Side-chain swaps in a nanobody against a Bacteroidota acylphosphatase

Target acylphosphatase: MKTIRIRVTGKVQGVFYRKTAKDRAIELGVTGWVRNEDDGSVTIEATGDPEQLINLVAWCADGPPRAIVEDVKVENIPFQDFPHFMSER

Starting nanobody: QVQLQESGGGLVQAGGSLRLSCTASGRGFRPNIMGWFRQAPGKDREFVAAIDWETGRTDNAGSVKGRFTISRDNAKNTVYLQMNSLKPEDTAVYYCAALIVDYDEGNEIYLYWGQGTQVTVSS

Folding the sequences together gives this model.
Amino acid sequence: MKTIRIRVTGKVQGVFYRKTAKDRAIELGVTGWVRNEDDGSVTIEATGDPEQLINLVAWCADGPPRAIVEDVKVENIPFQDFPHFMSER
Amino acid sequence: QVQLQESGGGLVQAGGSLRLSCTASGRGFRPNIMGWFRQAPGKDREFVAAIDWETGRTDNAGSVKGRFTISRDNAKNTVYLQMNSLKPEDTAVYYCAALIVDYDEGNEIYLYWGQGTQVTVSS
Repeated sequence: MKTIRIRVTGKVQGVFYRKTAKDRAIELGVTGWVRNEDDGSVTIEATGDPEQLINLVAWCADGPPRAIVEDVKVENIPFQDFPHFMSER
Repeated sequence: QVQLQESGGGLVQAGGSLRLSCTASGRGFRPNIMGWFRQAPGKDREFVAAIDWETGRTDNAGSVKGRFTISRDNAKNTVYLQMNSLKPEDTAVYYCAALIVDYDEGNEIYLYWGQGTQVTVSS
């Protein structure tokens, strides 16, 4: 397992991005969190196996129907063990 | 810019085998996770298999477990999908997908897709 941080830019707030990301993460079995940022972006931290992580990043590039995803940036971060996937404030 | 080039698709009889290849090429990059998805007509894209580039750990979708094997050649930046005991339901366009570290972009990781290769399994 490894932990990644995903930054999503575009028209990605106010379009149910966090709720839909949480639903997809739970379906995939990924743990972590999703948060809106003050600059209009969305940040996700996610822990999982290769299948779970590549699936989640692929979903992030699509987003929910009303989102306009302009960029998806990923970075490896130190491993974190999350109890489940949460939507953060 | 990094490009993914798939090869190895084609027409095969049920019970047969195919080996797909996907090579990452470009400048200043390193694979992080590479894998395969597939999409049959009228269906959603489906995960098939993935490999962690550093550890070699693999994951397979349940529908292909025991029949498909993912592997890699680090020196060639190439991932393989060995597909055995093929069934008509394996018919799809197979896409290479990769999370790739881009040294020219501050070591950020991006998702790349190949253009797809058709696999058709006849009975």

The site spans a target helix, from Pro50 to Asp62, and neighboring strands carrying Lys2, Ile4 and Asp71 through Asn76. Both chains are numbered sequentially, without an antibody scheme. All structures and effects on binding come from prediction, not laboratory testing. Each round modifies the incumbent, the best design so far.

The first round tests L99Q in the binder's CDR3, where leucine rests against target Ile54 and Val57. The swap is predicted to make binding much weaker. No reliable pose emerges, probably because a polar amide is a poor partner for this hydrophobic patch.

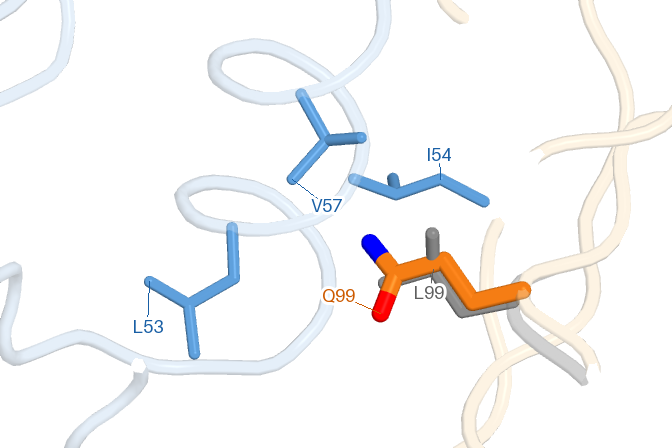
L99Q beside target Leu53, Ile54 and Val57, with the old side chain gray, the new one orange and target residues blue. Here and below, any dashes link polar atoms that lie close in one sampled model; the text counts only contacts that most of the models share.

Round two pairs N32H in CDR1 with I109L in CDR3. Asn32 hydrogen-bonds to target Lys2, while Ile109 forms a backbone hydrogen bond with target Val74 and packs against Val74 and Glu75. The prediction points to a worse binder. Its placement is uncertain, and the two swaps' effects cannot be separated.

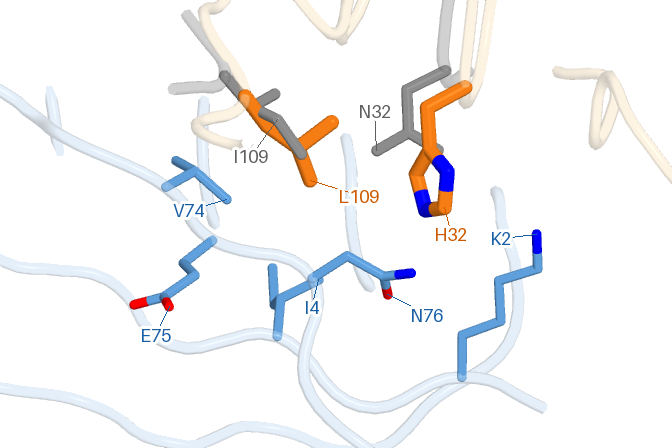
N32H and I109L with target Lys2, Ile4, Val74, Glu75 and Asn76.

Next, A98I replaces a CDR3 alanine that only grazes target Ile54. Applied to the incumbent, it strongly disfavors predicted binding. The model settles on no clear pose, suggesting that isoleucine is too large for the space.

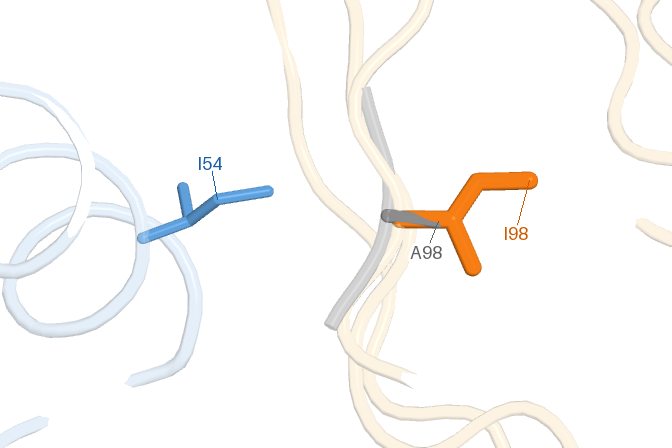
A98I near target Ile54.

G35R changes a CDR1 glycine that also lies at the edge of contact with target Ile54. It makes computed binding far weaker. The pose is unresolved, plausibly because a long, charged side chain cannot fit between the binder and the helix.

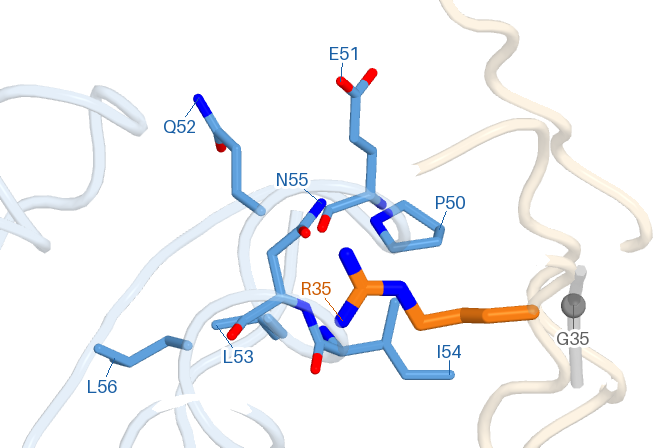
G35R, overlaid on the incumbent's pose, with target Pro50 through Leu56.

Round five tries A97P at the base of CDR3, where alanine scarcely reaches target Ile54. By prediction, this is probably a neutral change. Proline packs against Ile54 and binder Ile33 reaches target Leu53, but binder Leu99 loses Ile54 and binder Trp113 loses target Ala58. Gains and losses may cancel, and the starting design remains the incumbent.

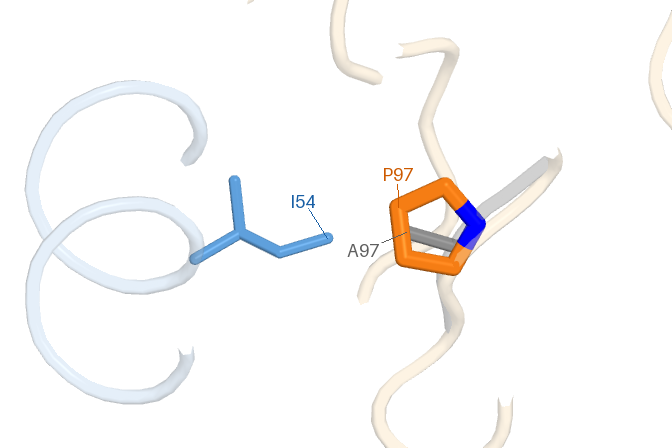
A97P near target Ile54.

E108Q alters a CDR3 glutamate that brushes target Lys73 and Val74. The swap strongly favors modelled binding and is carried forward. Glutamine packs against Lys73 and hydrogen-bonds to the Val74 backbone. Its amide can donate a hydrogen bond where a carboxylate cannot, and removing a negative charge near target Glu75 may also help.

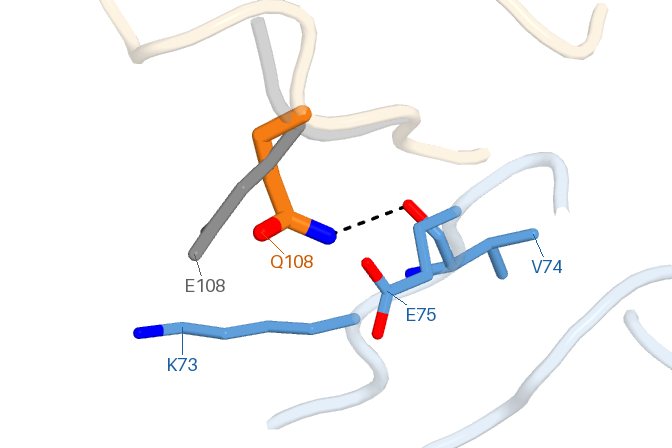
E108Q with target Lys73, Val74 and Glu75.

Round seven combines R57I in CDR2 with Y110R in CDR3. Binder Arg57 forms a salt bridge with target Asp49, and Tyr110 lies against target Lys73. Together the swaps make predicted binding stronger, and both join the incumbent. Arg110 forms a salt bridge with target Asp71, while Ile57 gives up its bridge and only skims target Pro50. Binder Ile33 gains target Leu53, and Gln108 loses its hydrogen bond. The new charge pair may outweigh the losses, but neither swap is tested alone.

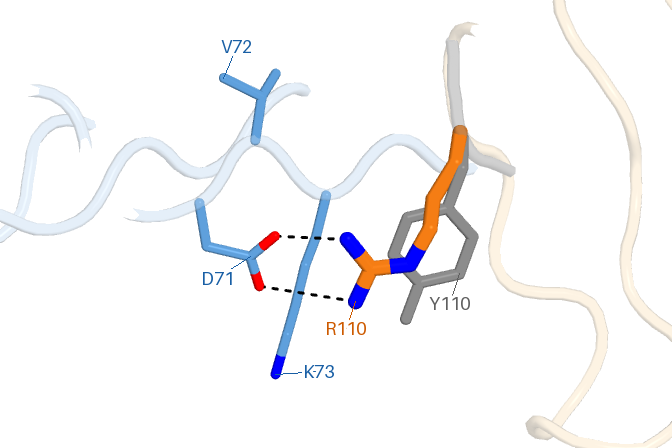
Y110R with target Asp71, Val72 and Lys73.

G35W returns to the binder glycine just beside target Ile54. The model indicates a much worse binder, with no dependable pose. Since aromatic tryptophan fares as badly as charged arginine, size is the likely common problem.

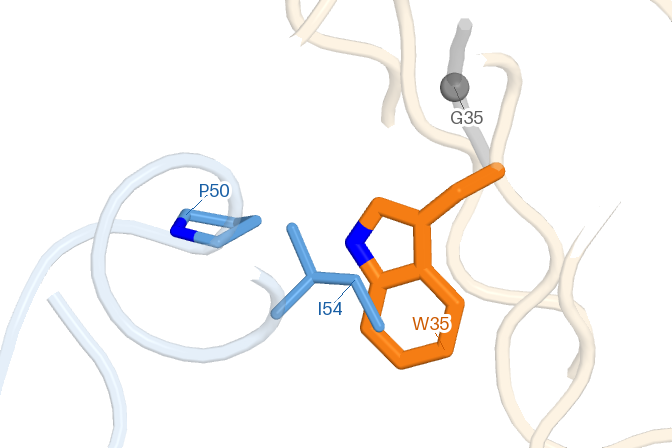
G35W with target Pro50 and Ile54.

Round nine joins D59T in CDR2 with L99Y. Asp59 packs against target Asp49, Pro50 and Glu51 and hydrogen-bonds to the Glu51 backbone, despite sharing the charge of both acidic residues. Leu99 covers target Ile54 and Val57. On the incumbent, the pair heavily disfavors predicted binding, and no firm pose is found. Threonine might miss the hydrogen bond or tyrosine might crowd the helix; any benefit from easing charge repulsion is hidden.

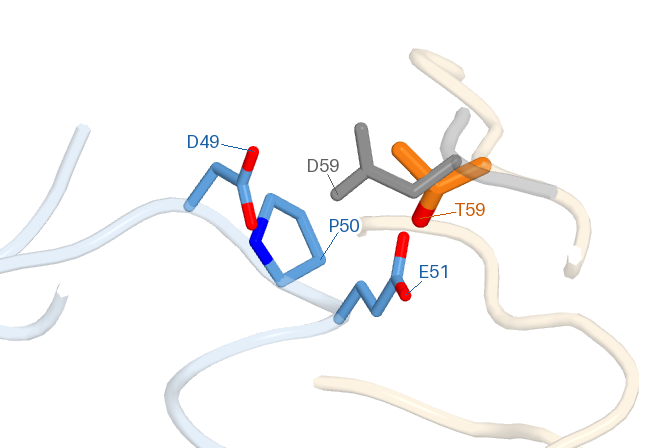
D59T with target Asp49, Pro50 and Glu51.

A98S adds a hydroxyl to the binder alanine that marginally contacts target Ile54. It is expected to make binding weaker. Serine keeps the same faint contact, so the interface offers no clear explanation, although a polar group may be unwelcome in nonpolar surroundings.

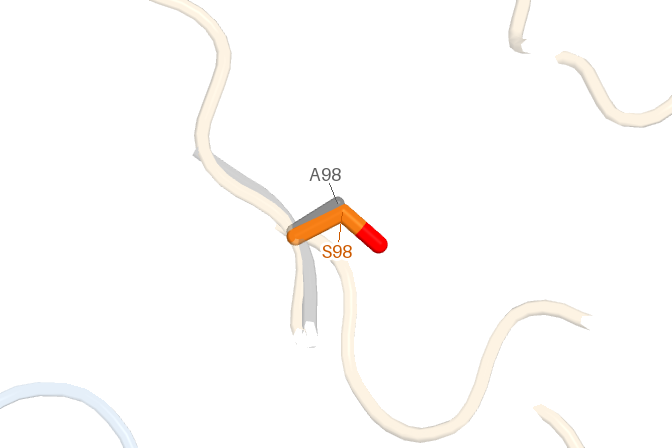
A98S, with no target residue close enough to be drawn.

Round eleven makes two CDR3 swaps, L99R and L111V. Both leucines contact target Ile54 and Val57, and Leu111 also reaches Ala58. The predicted result is a far worse binder. The nanobody adopts a different pose, with Arg99 hydrogen-bonding to the target backbone at Asp62 through Pro65 and at Ala67, and Val111 against target Ile68. These contacts apparently cannot replace the leucines' hydrophobic packing.

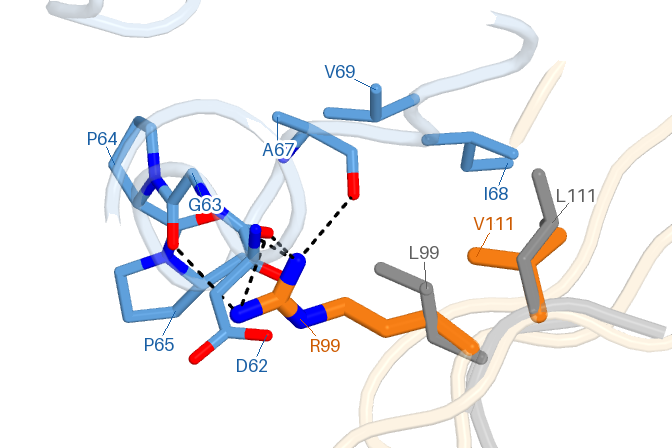
L99R and L111V, with the earlier binder overlaid on the variant's pose, near target Asp62 through Pro65 and Ala67 through Val69.

A98V and I109Y follow together. Ala98 is barely within reach of target Ile54, and Ile109 runs alongside target Val74 and Glu75. Applied to the incumbent, the pair is about neutral for computed binding and is not kept. Val98 has no stable target contact, while Tyr109 retains its packing and backbone bond with Val74 but loses Glu75. Binder Asn32 gains a hydrogen bond to target Asn76, Ile33 reaches target Lys2, and Leu99 trades target Val57 for Val74. The interface seems to adjust without net gain, though opposing effects could be masked.

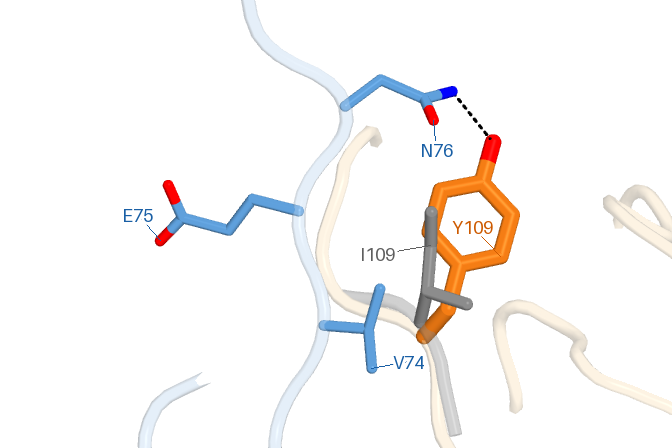
I109Y with target Val74, Glu75 and Asn76.

A50P replaces the binder's CDR2 alanine that sits against the target's Pro50. It makes modelled binding much weaker. The new proline touches target Pro50 and Glu51, but binder Ile33 loses target Leu53 and framework Phe47 loses target Ile54. The ring may push the helix away or distort the binder's own strand.

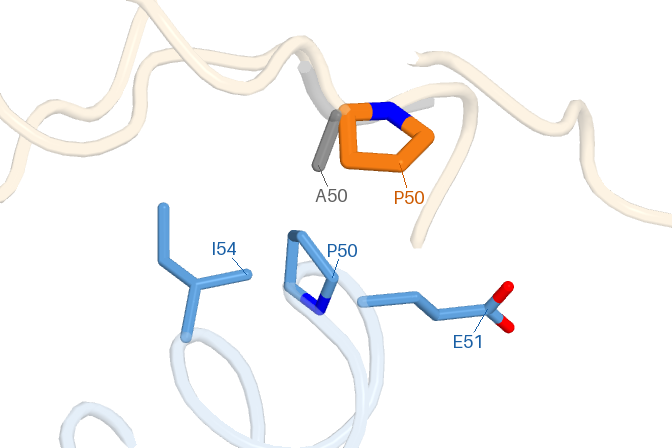
A50P with target Pro50, Glu51 and Ile54.

Round fourteen couples N32H with Q108Y. Asn32 hydrogen-bonds to target Lys2, and Gln108 rests on target Lys73. The model suggests a poorer binder. His32 bonds to target Asn76 instead of Lys2, while Tyr108 stays on Lys73. Both variants containing His32 fall behind, which casts suspicion on it, but each carries another swap.

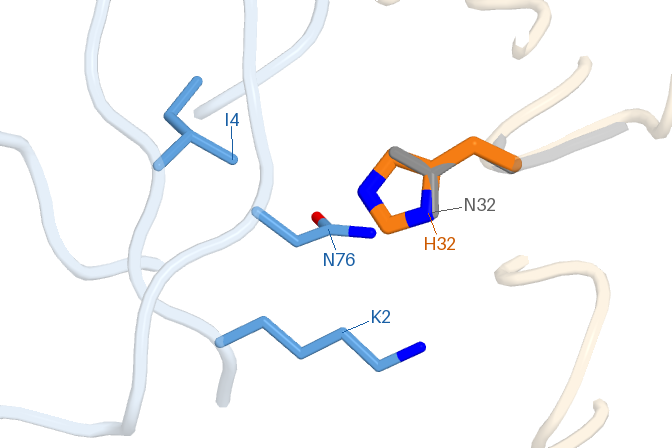
N32H with target Lys2, Ile4 and Asn76.

A50F revisits the binder alanine facing target Pro50. On the incumbent, it sharply disfavors predicted binding. Phenylalanine contacts target Ile54 instead, while binder Phe47 loses Ile54, Ile33 loses target Leu53, and Arg45 loses its salt bridge to target Asp62. Binder Asn32 gains a hydrogen bond to target Asn76. As with proline, extra bulk here seems to dislodge neighboring contacts.

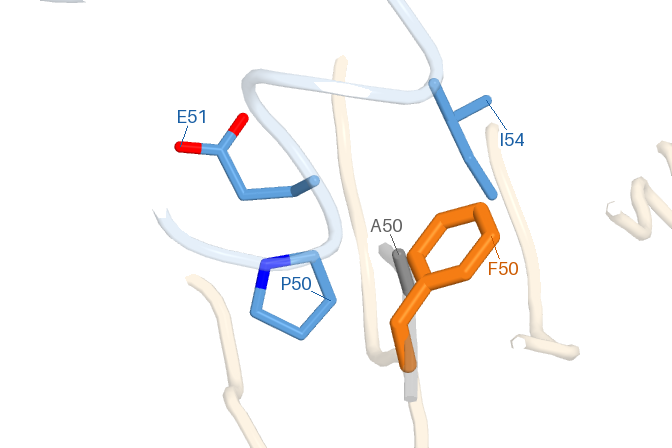
A50F with target Pro50, Glu51 and Ile54.

Round sixteen tests N32F alone, replacing the asparagine bonded to target Lys2. The swap is predicted to make binding stronger and is retained. Phenylalanine packs against target Lys2, Ile4 and Asn76. Binder Glu54 gains a salt bridge with Lys2, and Ile109 reaches Asn76. A ring more hydrophobic than histidine probably suits Ile4 and the aliphatic stem of Lys2, while the lysine's charge pairs with nearby acids.

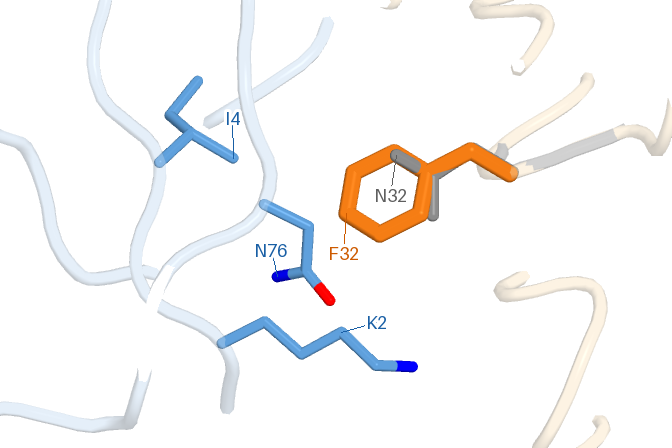
N32F with target Lys2, Ile4 and Asn76.

The best design overall carries N32F, R57I, E108Q and Y110R. It is predicted to bind far better than the start, with a confidently modelled interface.

Final nanobody: QVQLQESGGGLVQAGGSLRLSCTASGRGFRPFIMGWFRQAPGKDREFVAAIDWETGITDNAGSVKGRFTISRDNAKNTVYLQMNSLKPEDTAVYYCAALIVDYDEGNQIRLYWGQGTQVTVSS

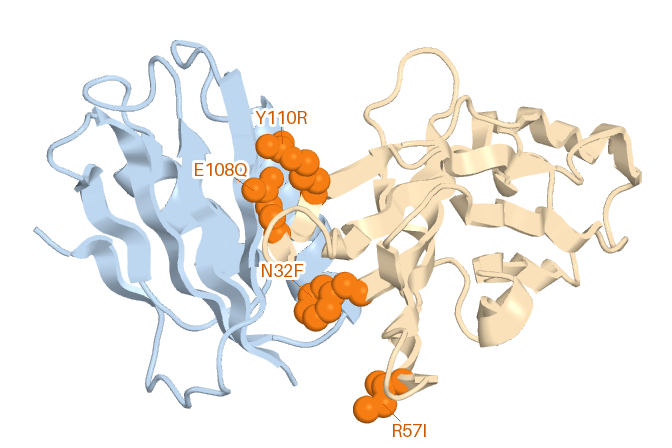
The final complex, with the target pale blue, the binder pale orange and side chains that differ from the start shown as orange spheres.

The predictions favor a close hydrophobic fit around the target helix, particularly Ile54, Val57 and Ala58. Binder Ile33, Phe37, Phe47, Leu99 and Leu111 provide it, and every variant replacing Leu99 fares much worse. Nearby binder positions need little bulk: glycine at 35, alanine at 50 and a small nonpolar residue at 98.

On the target strands, the predictions favor phenylalanine at binder position 32 over Lys2, Ile4 and Asn76, and neutral glutamine rather than glutamate at 108 beside Lys73. The best design also pairs binder Asp52 and Glu54 with target Lys2, bonds the backbone of binder 109 to target Val74, and places Arg110 against target Asp71, although that arginine's benefit is seen only together with R57I. The changes to avoid are polar or charged replacements on the helix's hydrophobic face and bulky side chains in the tight spaces beside it, even when they add contacts of their own.